The target was a MarR family winged helix-turn-helix transcriptional regulator from Pseudonocardiaceae.

Target sequence: MVEKTTEVPATPGTARPHQRGGATFLLTQLGTHAADRFAARTAELGVSPPQIGLLWWLRQSPGQSQQALARQFNIQPSRVVTFVDELEEQGLAVRGKDPYDRRVRTVSLTERGERTIDAVGRAMGEHEDEITAPLSADERQVLVELLGRLAEHAELGSGVHPGYRNLSPKHGR

Starting minibinder sequence: PLSLDELEFLAETFLALFRAFARRAYRKARAAGSGLSEEEEDELRIAKIAALQFYREVKERRRRQ

Co-folded model of the target and the binder:
Amino acid sequence: MVEKTTEVPATPGTARPHQRGGATFLLTQLGTHAADRFAARTAELGVSPPQIGLLWWLRQSPGQSQQALARQFNIQPSRVVTFVDELEEQGLAVRGKDPYDRRVRTVSLTERGERTIDAVGRAMGEHEDEITAPLSADERQVLVELLGRLAEHAELGSGVHPGYRNLSPKHGR
Amino acid sequence: PLSLDELEFLAETFLALFRAFARRAYRKARAAGSGLSEEEEDELRIAKIAALQFYREVKERRRRQ
Repeated sequence: MVEKTTEVPATPGTARPHQRGGATFLLTQLGTHAADRFAARTAELGVSPPQIGLLWWLRQSPGQSQQALARQFNIQPSRVVTFVDELEEQGLAVRGKDPYDRRVRTVSLTERGERTIDAVGRAMGEHEDEITAPLSADERQVLVELLGRLAEHAELGSGVHPGYRNLSPKHGR
Repeated sequence: PLSLDELEFLAETFLALFRAFARRAYRKARAAGSGLSEEEEDELRIAKIAALQFYREVKERRRRQ
């Protein structure tokens, strides 16, 4: 039975062992939980993180050639064709022809592709609300501030995947 | 049209989604001792470049305000 827990009360004037391990434990658990919940939300929309990235890119730069996409993402043109084929099969993207060279295939979002990236945006907001639901608006604001200070201290880009980095702050700003 | 606050939230959240996706991919490859497949590397590259460009653009807009 784990529901009955005896807490040792803190004695004024004698500091308890620091609680840093407790916050770190919760951050690890909550970070994993949040990532898993969000991945499930985007999977319900039928898109993966790479697909979300490509859809967003096409929204910002419609009508780019497949060659341009390959250069921008530093991947083989044949891989771009495969990714675009998958988006076309889902009705999210469509190929067209370059107005100056009809041999060049361009890529654009469909109306369904536009709606899908909008739905991803709404899912992100719903995810935030779900994760923070027990907190008041004031508590959410304090939490974001505190987490932001920790993230800045940790320079999160330095602790992530090789080849993945946040843009570093300029030293000579 | 989305506000700058909404765009900033989306950019930060998508960057976090990419980071989680990348961590899971590398953890799985390390456990298997195989490294990432070419397809997995390409997927990470697409997600990374898109997330970072979106994040950079939104933060630049915030700085100008």

All structures and outcomes described here were computed with a structural model, and remain plausible predictions that no measurement has verified.

## Variant 1

The binder's first helix received arginine in place of Leu17 and glutamine in place of Phe21. Leu17 had rested against target Phe38 and Pro49, and Phe21 against target Pro49 and Pro50. The model indicated greatly impaired binding relative to the starting design, which remained the running best. The variant could not be placed reliably on the target. Polar side chains probably suited this nonpolar patch poorly, although neither change was tested alone.

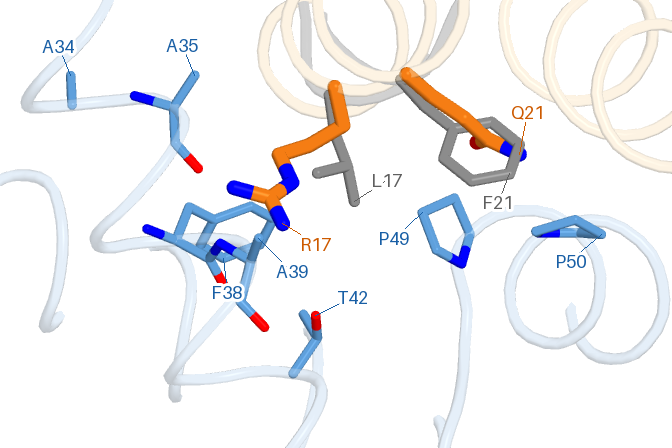
Arginine and glutamine (orange) in place of binder Leu17 and Phe21 (gray), overlaid on the earlier pose beside target Phe38, Pro49 and Pro50 (blue). In every panel, a dashed line is a polar contact in that particular model; the text goes by what most predictions agree on, which may be fewer bonds.

## Variant 2

The binder carried lysine in place of Arg19, valine in place of Arg24, phenylalanine in place of Glu38 and isoleucine in place of Arg45. Arg19 had contacted target Val160, Arg24 had formed a salt bridge with target Asp36, and Glu38 had lacked a steady partner. Arg45 had lain along target Phe73, Asn74 and Ile75, hydrogen bonding to the Asn74 backbone. Engineered into the running best, these changes sharply loosened predicted binding. No dependable binding geometry emerged, possibly because the salt bridge and hydrogen bond were removed together.

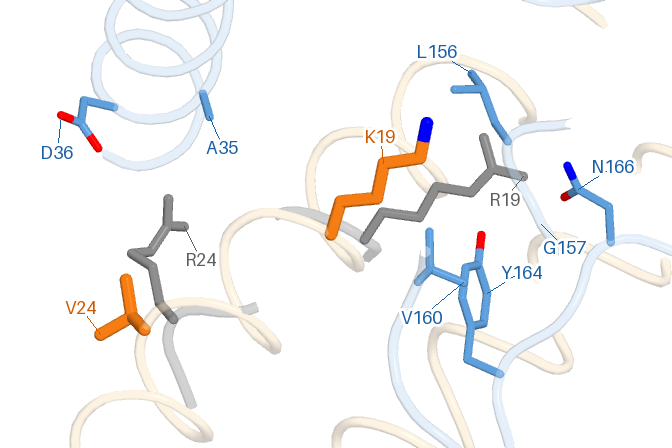
Lysine and valine in place of binder Arg19 and Arg24, overlaid on the earlier pose near target Asp36 and Val160.

## Variant 3

Valine was put in place of binder Phe14, whose ring had nestled against target Ile52, Gly53 and Met124. When this change was introduced, predicted binding was greatly weakened. Val14 only grazed target Ile52, and the binder shifted. Valine is hydrophobic but was probably too short to fill the space beside the target glycine.

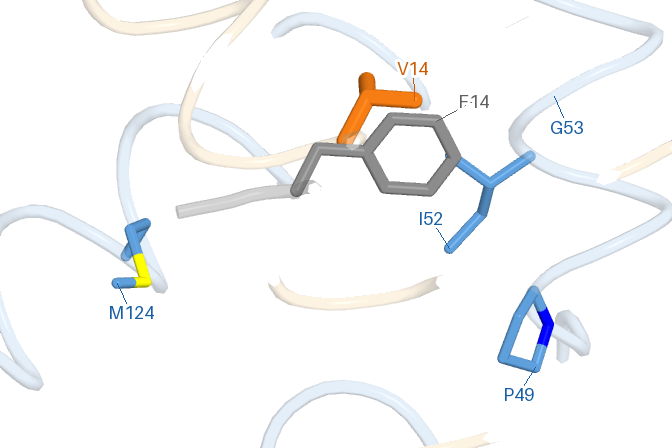
Valine in place of binder Phe14, with target Ile52, Gly53 and Met124.

## Variant 4

The binder received leucine in place of Arg24, valine in place of Tyr26, arginine in place of Glu43 and proline in place of Lys48. Arg24 had paired with target Asp36, Glu43 had met target Pro50 and Phe83, and Lys48 had touched target Gly163; Tyr26 had no steady contact. The variant was predicted to bind less tightly than the running best. Arg43 kept the old contacts and added a salt bridge to target Glu86, but Leu24 could not pair with target Asp36. That loss, or helix distortion by Pro48, may have outweighed the gain.

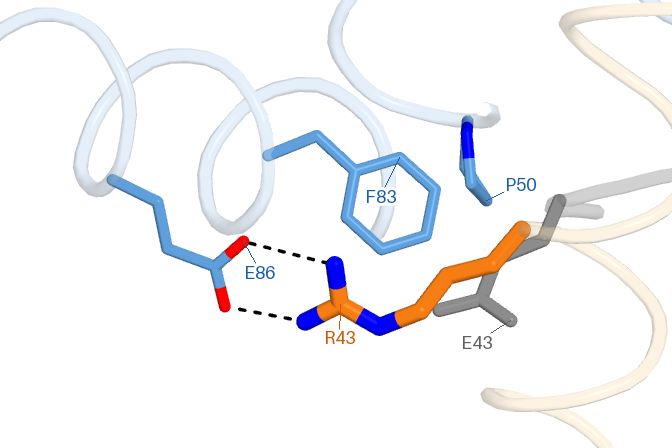
Arginine in place of binder Glu43, with target Pro50, Phe83 and Glu86.

## Variant 5

Isoleucine was put in place of binder Leu44, a second-helix residue with no persistent target contact. The model indicated improved binding, and the variant became the running best. Ile44 likewise had no steady partner, although the binder's position shifted. The contacts did not explain the gain.

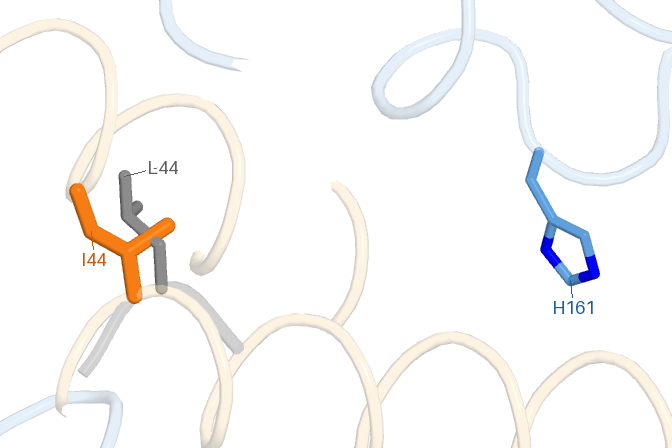
Isoleucine in place of binder Leu44, with target His161.

## Variant 6

The binder carried tyrosine in place of Leu15, which had brushed target Val160, and isoleucine in place of Leu17, which had contacted target Phe38 and Pro49. Built into the running best, the pair greatly loosened predicted binding. Ile17 kept the same partners and Tyr15 reached target His161 and Gly163, but binder Leu10 left target Gly121. The larger ring or isoleucine's different branching may have displaced the first helix.

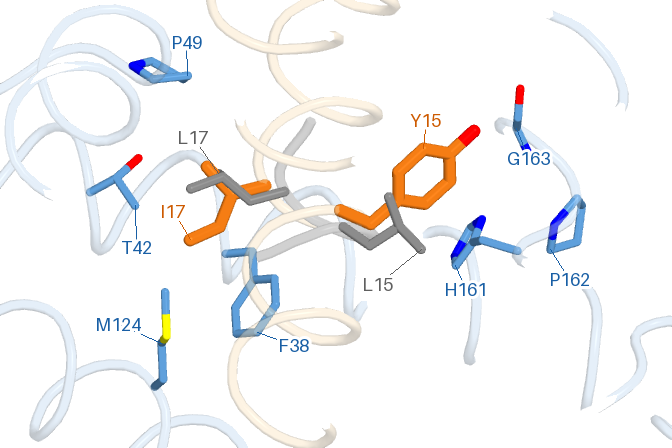
Tyrosine and isoleucine in place of binder Leu15 and Leu17, with target Phe38, Pro49, His161 and Gly163.

## Variant 7

The binder received valine in place of Ile49 and proline in place of Ala50. The old residues had touched target Phe73 and Gly53, respectively. When both changes were introduced, predicted binding improved, and they were carried forward. In a shifted pose, both new residues met target Trp57 and Phe73, and the proline retained the contact with target Gly53. Compact nonpolar side chains seemed to fit these aromatic rings well, although their separate contributions were unresolved.

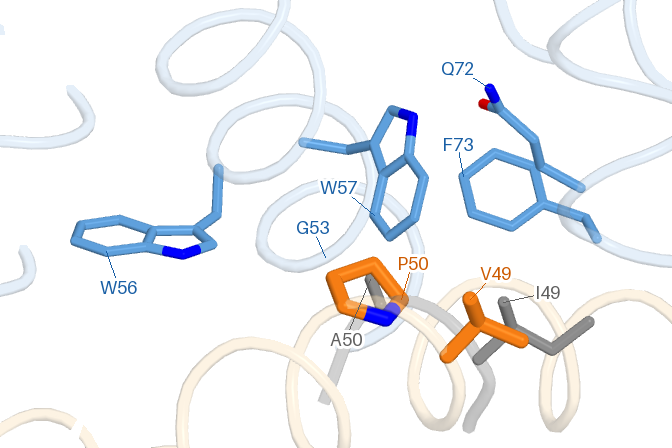
Valine and proline in place of binder Ile49 and Ala50, with target Gly53, Trp57 and Phe73.

## Variant 8

Tryptophan was put in place of binder Phe9, which had lain across target Met124, Gly125 and Glu128. The modelled complex was less tightly bound than that of the running best. Trp9 kept these partners, but binder Leu10 exchanged target Gly121 and Met124 for Trp56. The larger ring may have disturbed neighbouring packing while adding little itself.

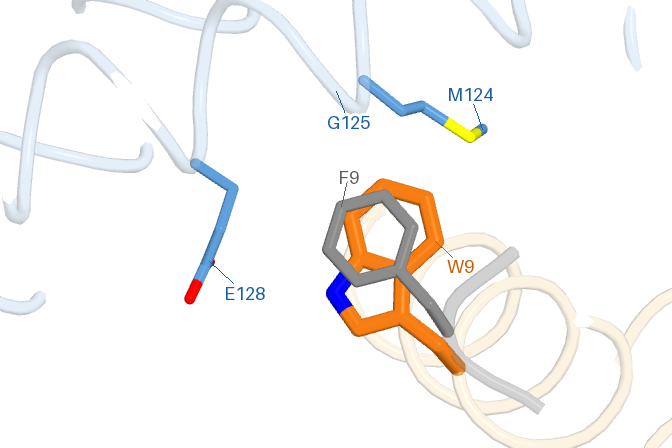
Tryptophan in place of binder Phe9, with target Met124, Gly125 and Glu128.

## Variant 9

Tryptophan in place of binder Phe9 was combined with tyrosine in place of Phe54. Phe9 had covered target Met124, Gly125 and Glu128, and Phe54 had adjoined target Trp56. The model indicated severely impaired binding. Tyr54 kept its partner, but Trp9 lost target Glu128, and binder Leu10 and Val49 lost target Gly121 and Trp57, respectively. Comparison with variant 8 suggested that the added hydroxyl carried a further cost, at least alongside Trp9.

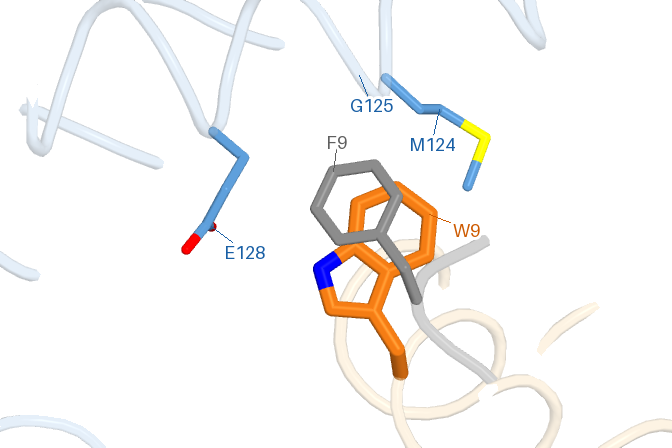
Tryptophan in place of binder Phe9, beside target Met124, Gly125 and Glu128.

## Variant 10

The binder carried serine in place of Val49, which had contacted target Trp57 and Phe73, and histidine in place of Arg56, which had grazed target Tyr164. Engineered into the running best, the changes greatly loosened computed binding. Ser49 hydrogen bonded to target Gln72 and kept Phe73 but lost Trp57, while binder His56 had no lasting contact. The hydrogen bond was probably a poor exchange for nonpolar packing, though the histidine may also have contributed.

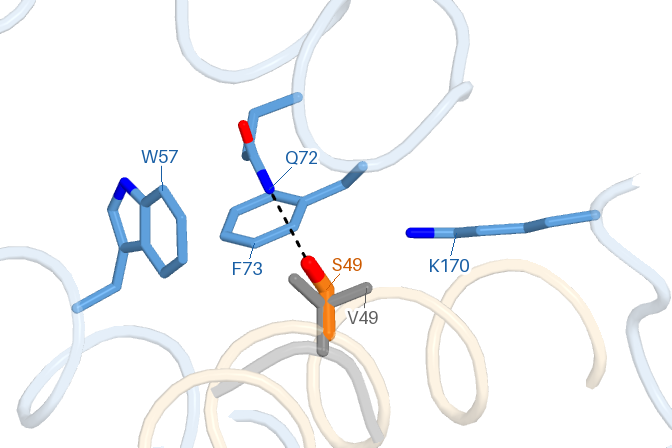
Serine in place of binder Val49, with target Trp57, Gln72 and Phe73.

## Variant 11

The binder received asparagine in place of Thr13, lysine in place of both Glu38 and Leu52, and arginine in place of Glu57. Thr13 had contacted target Phe38 and Met124, Glu38 and Leu52 had skimmed target Gln76 and Gly159, respectively, and Glu57 had no steady partner. When the set was introduced, predicted binding improved, giving a new running best. Asn13 kept only target Met124, neither lysine made steady contact, and Arg57 brushed target Gln60. Binder Phe14 gained target Ile117, while binder Leu10 lost target Met124. Better seating of Phe14 or the more positive surface may have helped, but no single change could be credited.

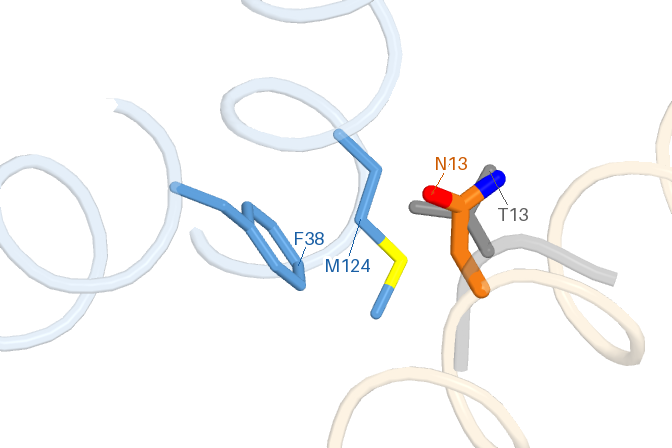
Asparagine in place of binder Thr13, with target Phe38 and Met124.

## Variant 12

Tyrosine was put in place of binder Phe18, which had made no consistent target contact. The variant was predicted to bind far less tightly than the running best. Tyr18 scarcely reached target Tyr164, but the binder moved, and its Phe14, Arg45 and Val49 lost target Ile117, Ile75 and Trp57, respectively. The hydroxyl probably acted indirectly, by altering how the helices sat.

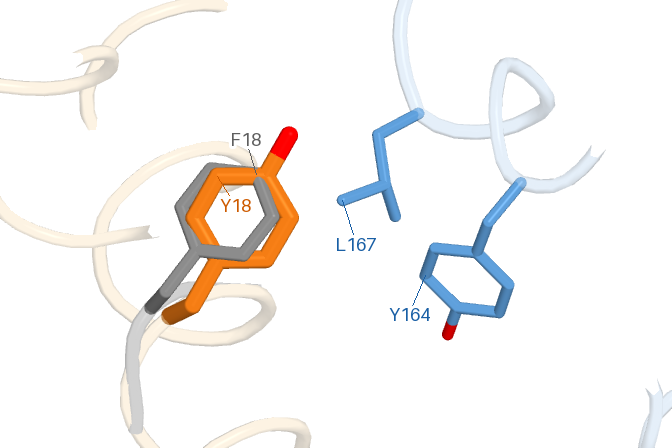
Tyrosine in place of binder Phe18, with target Tyr164 and Leu167.

## Variant 13

The binder carried tryptophan in place of Phe9 and tyrosine in place of Leu15. Phe9 had spanned target Met124, Gly125 and Glu128, and Leu15 had lightly touched target Gly157 and Ser158. The model indicated greatly impaired binding. Trp9 retained the old partners and Tyr15 met target His161, but binder Phe14 lost target Ile117. The added bulk may have unseated the first helix.

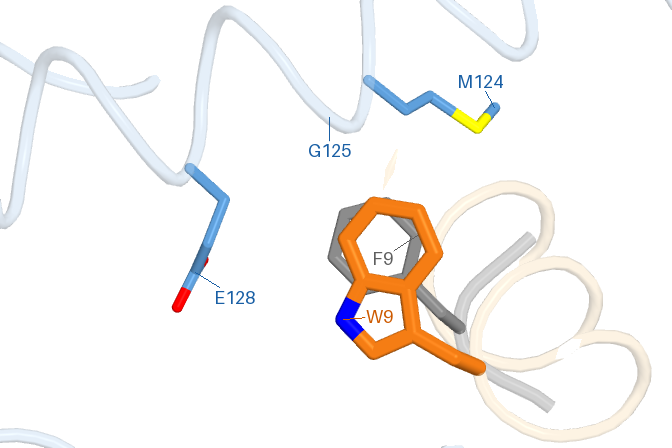
Tryptophan in place of binder Phe9, near target Met124, Gly125 and Glu128.

## Variant 14

Aspartate was put in place of binder Arg19, which had skimmed target Ser158 and Gly159. Built into the running best, the change loosened predicted binding. Asp19 contacted target His161 and hydrogen bonded to it, with no losses elsewhere. The charge reversal may have been unfavorable, but the contacts did not account for the result.

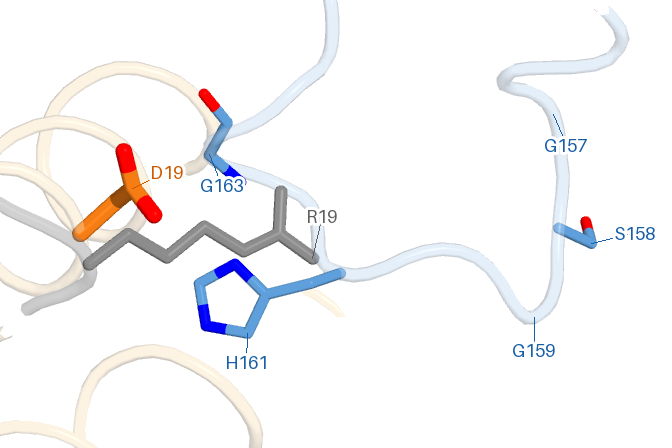
Aspartate in place of binder Arg19, with target Ser158, Gly159 and His161.

## Variant 15

The binder received histidine in place of Phe9, threonine in place of Leu15, tryptophan in place of Glu43 and asparagine in place of Tyr55. Phe9 had covered the target's Met124 patch, Glu43 had met target Pro50 and Phe83, and Tyr55 had rested on target Ser158, which Leu15 had grazed. When these changes were introduced, predicted binding was greatly weakened. Trp43 kept the old partners, but the other new residues made no steady contact, and binder Pro50 lost target Trp57 and Phe73. Lost packing at binder positions 9 and 55 plausibly contributed.

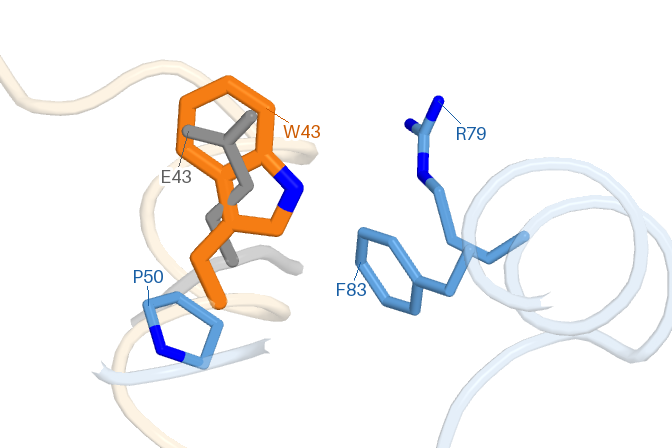
Tryptophan in place of binder Glu43, with target Pro50, Arg79 and Phe83.

## Variant 16

The binder carried arginine in place of Glu39, which had lain against target Arg79, and phenylalanine in place of Tyr55, which had contacted target Ser158. The modelled complex was less tightly bound than that of the running best. Arg39 kept target Arg79 and added Phe83 and a salt bridge to Glu86. Phe55 moved to target Pro162, and binder Val49 and Pro50 both lost target Trp57. That lost packing may have outweighed the new charge pair.

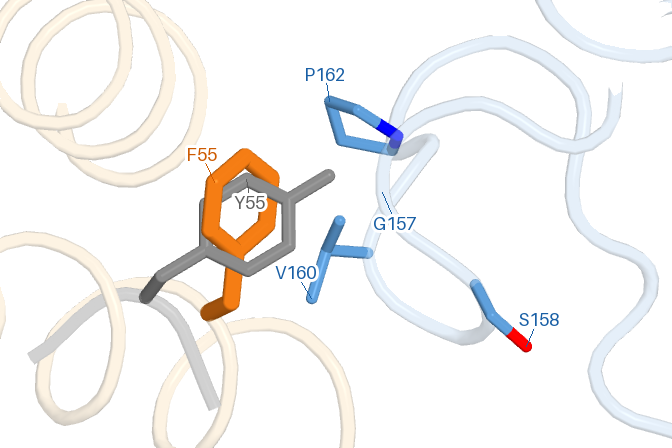
Phenylalanine in place of binder Tyr55, with target Ser158 and Pro162.

## Variant 17

Phenylalanine in place of binder Tyr55 was tested alone, removing the hydroxyl from the residue beside target Ser158. The model indicated severely impaired binding. Phe55 met target His161, while binder Phe14 lost target Ile52 and Ile117. The hydroxyl probably helped to position the binder, although no hydrogen bond was identified. The smaller loss in variant 16 suggested that Arg39 had partly compensated.

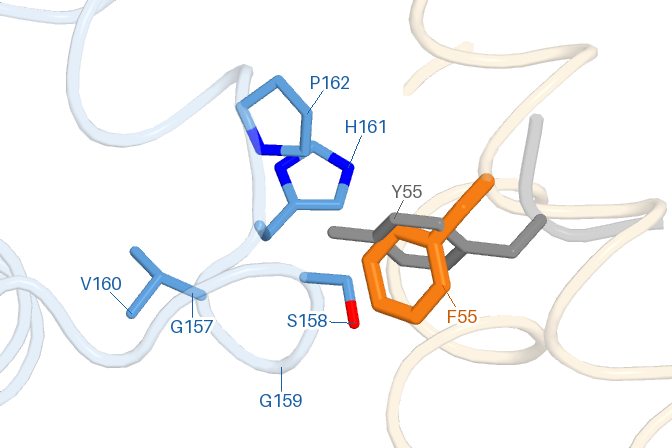
Phenylalanine in place of binder Tyr55, with target Ser158 and His161.

## Variant 18

The binder received leucine in place of both Phe9 and Phe21, aspartate in place of Glu39 and valine in place of Ile46. Phe9 had covered the target's Met124 patch, Phe21 target Pro49 and Pro50, and Glu39 target Arg79. Ile46 had sat among target Pro50, Leu54, Phe73, Ile75 and Phe83. Engineered into the running best, the changes sharply loosened predicted binding. Asp39 kept its partner, but Leu9 held only target Met124, Leu21 disengaged, and Val46 lost target Leu54 and Ile75. Together, the smaller side chains probably left the nonpolar surface underfilled.

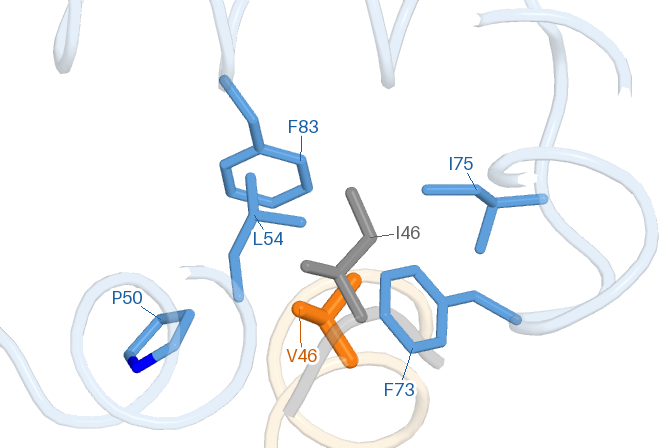
Valine in place of binder Ile46, with target Pro50, Leu54, Phe73, Ile75 and Phe83.

## Variant 19

Tyrosine was tested alone in place of binder Leu15, which had brushed target Gly157 and Ser158. When it was introduced, predicted binding was weakened. Tyr15 again met target His161, but binder Asp42 lost its salt bridge to target Arg79, and binder Phe14 and Arg45 lost target Ile117 and Ile75, respectively. Accommodating the ring apparently moved the binder off better contacts. The larger loss in variant 13 suggested an additional penalty from Trp9.

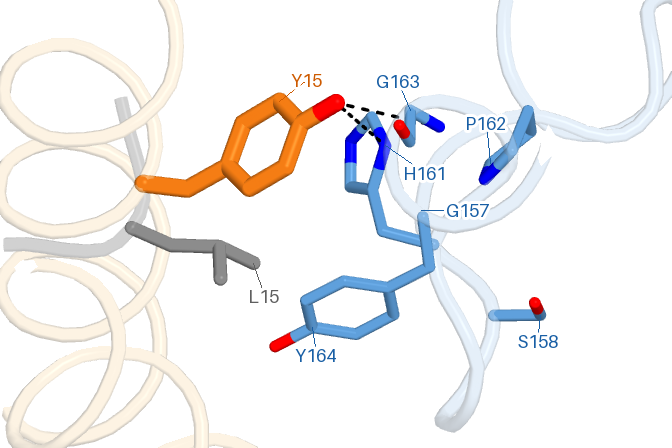
Tyrosine in place of binder Leu15, with target Gly157, Ser158 and His161.

## Overall best design

Variant 11 was the overall best, with far better predicted binding than the starting design. It combined Ile44 from variant 5 and Val49 and Pro50 from variant 7 with its own Asn13, Lys38, Lys52 and Arg57.

Final sequence: PLSLDELEFLAENFLALFRAFARRAYRKARAAGSGLSKEEEDEIRIAKVPAKQFYRRVKERRRRQ

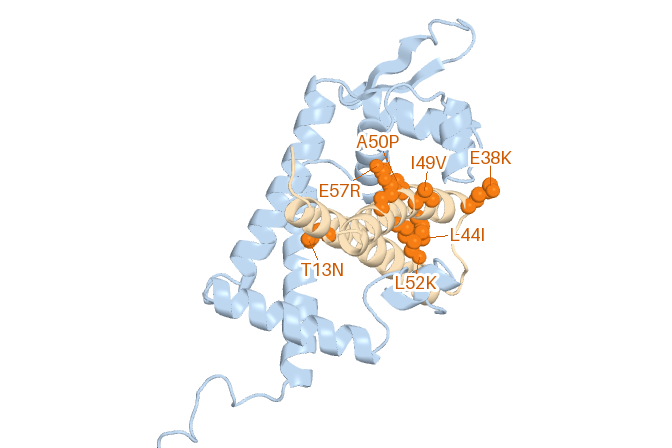
The final complex, with the target in pale blue, the binder in pale orange and side chains that differ from the start as orange spheres.

## What the predictions favored

The predictions favored a closely fitted, largely nonpolar face on two helices. On the binder's first helix, this meant phenylalanine at position 9 against target Met124 and Gly125, and at position 14 among target Ile52, Trp56, Ile117 and Met124. Hydrophobic Leu17 and Phe21 covered the patch around target Pro49.

On the second helix, Ile46 filled the site around target Leu54, Ile75 and Phe83, compact Val49 and Pro50 met target Trp57 and Phe73, and Phe54 and Tyr55 contacted target Trp56 and Ser158, respectively. Acidic Asp42 paired with target Arg79, and the long Arg45 side chain lay along target Asn74 and Ile75. Among these binder positions, only 9, 14 and 55 were tested by single changes.

The predictions disfavored shrinking the binder's main hydrophobic anchors or making them polar, enlarging Phe9 to tryptophan, placing tyrosine at 15 or 18 or aspartate at 19, and removing the Tyr55 hydroxyl. New hydrogen bonds and salt bridges did not suffice to improve predicted binding, and preserving the packing of both helices appeared to matter more.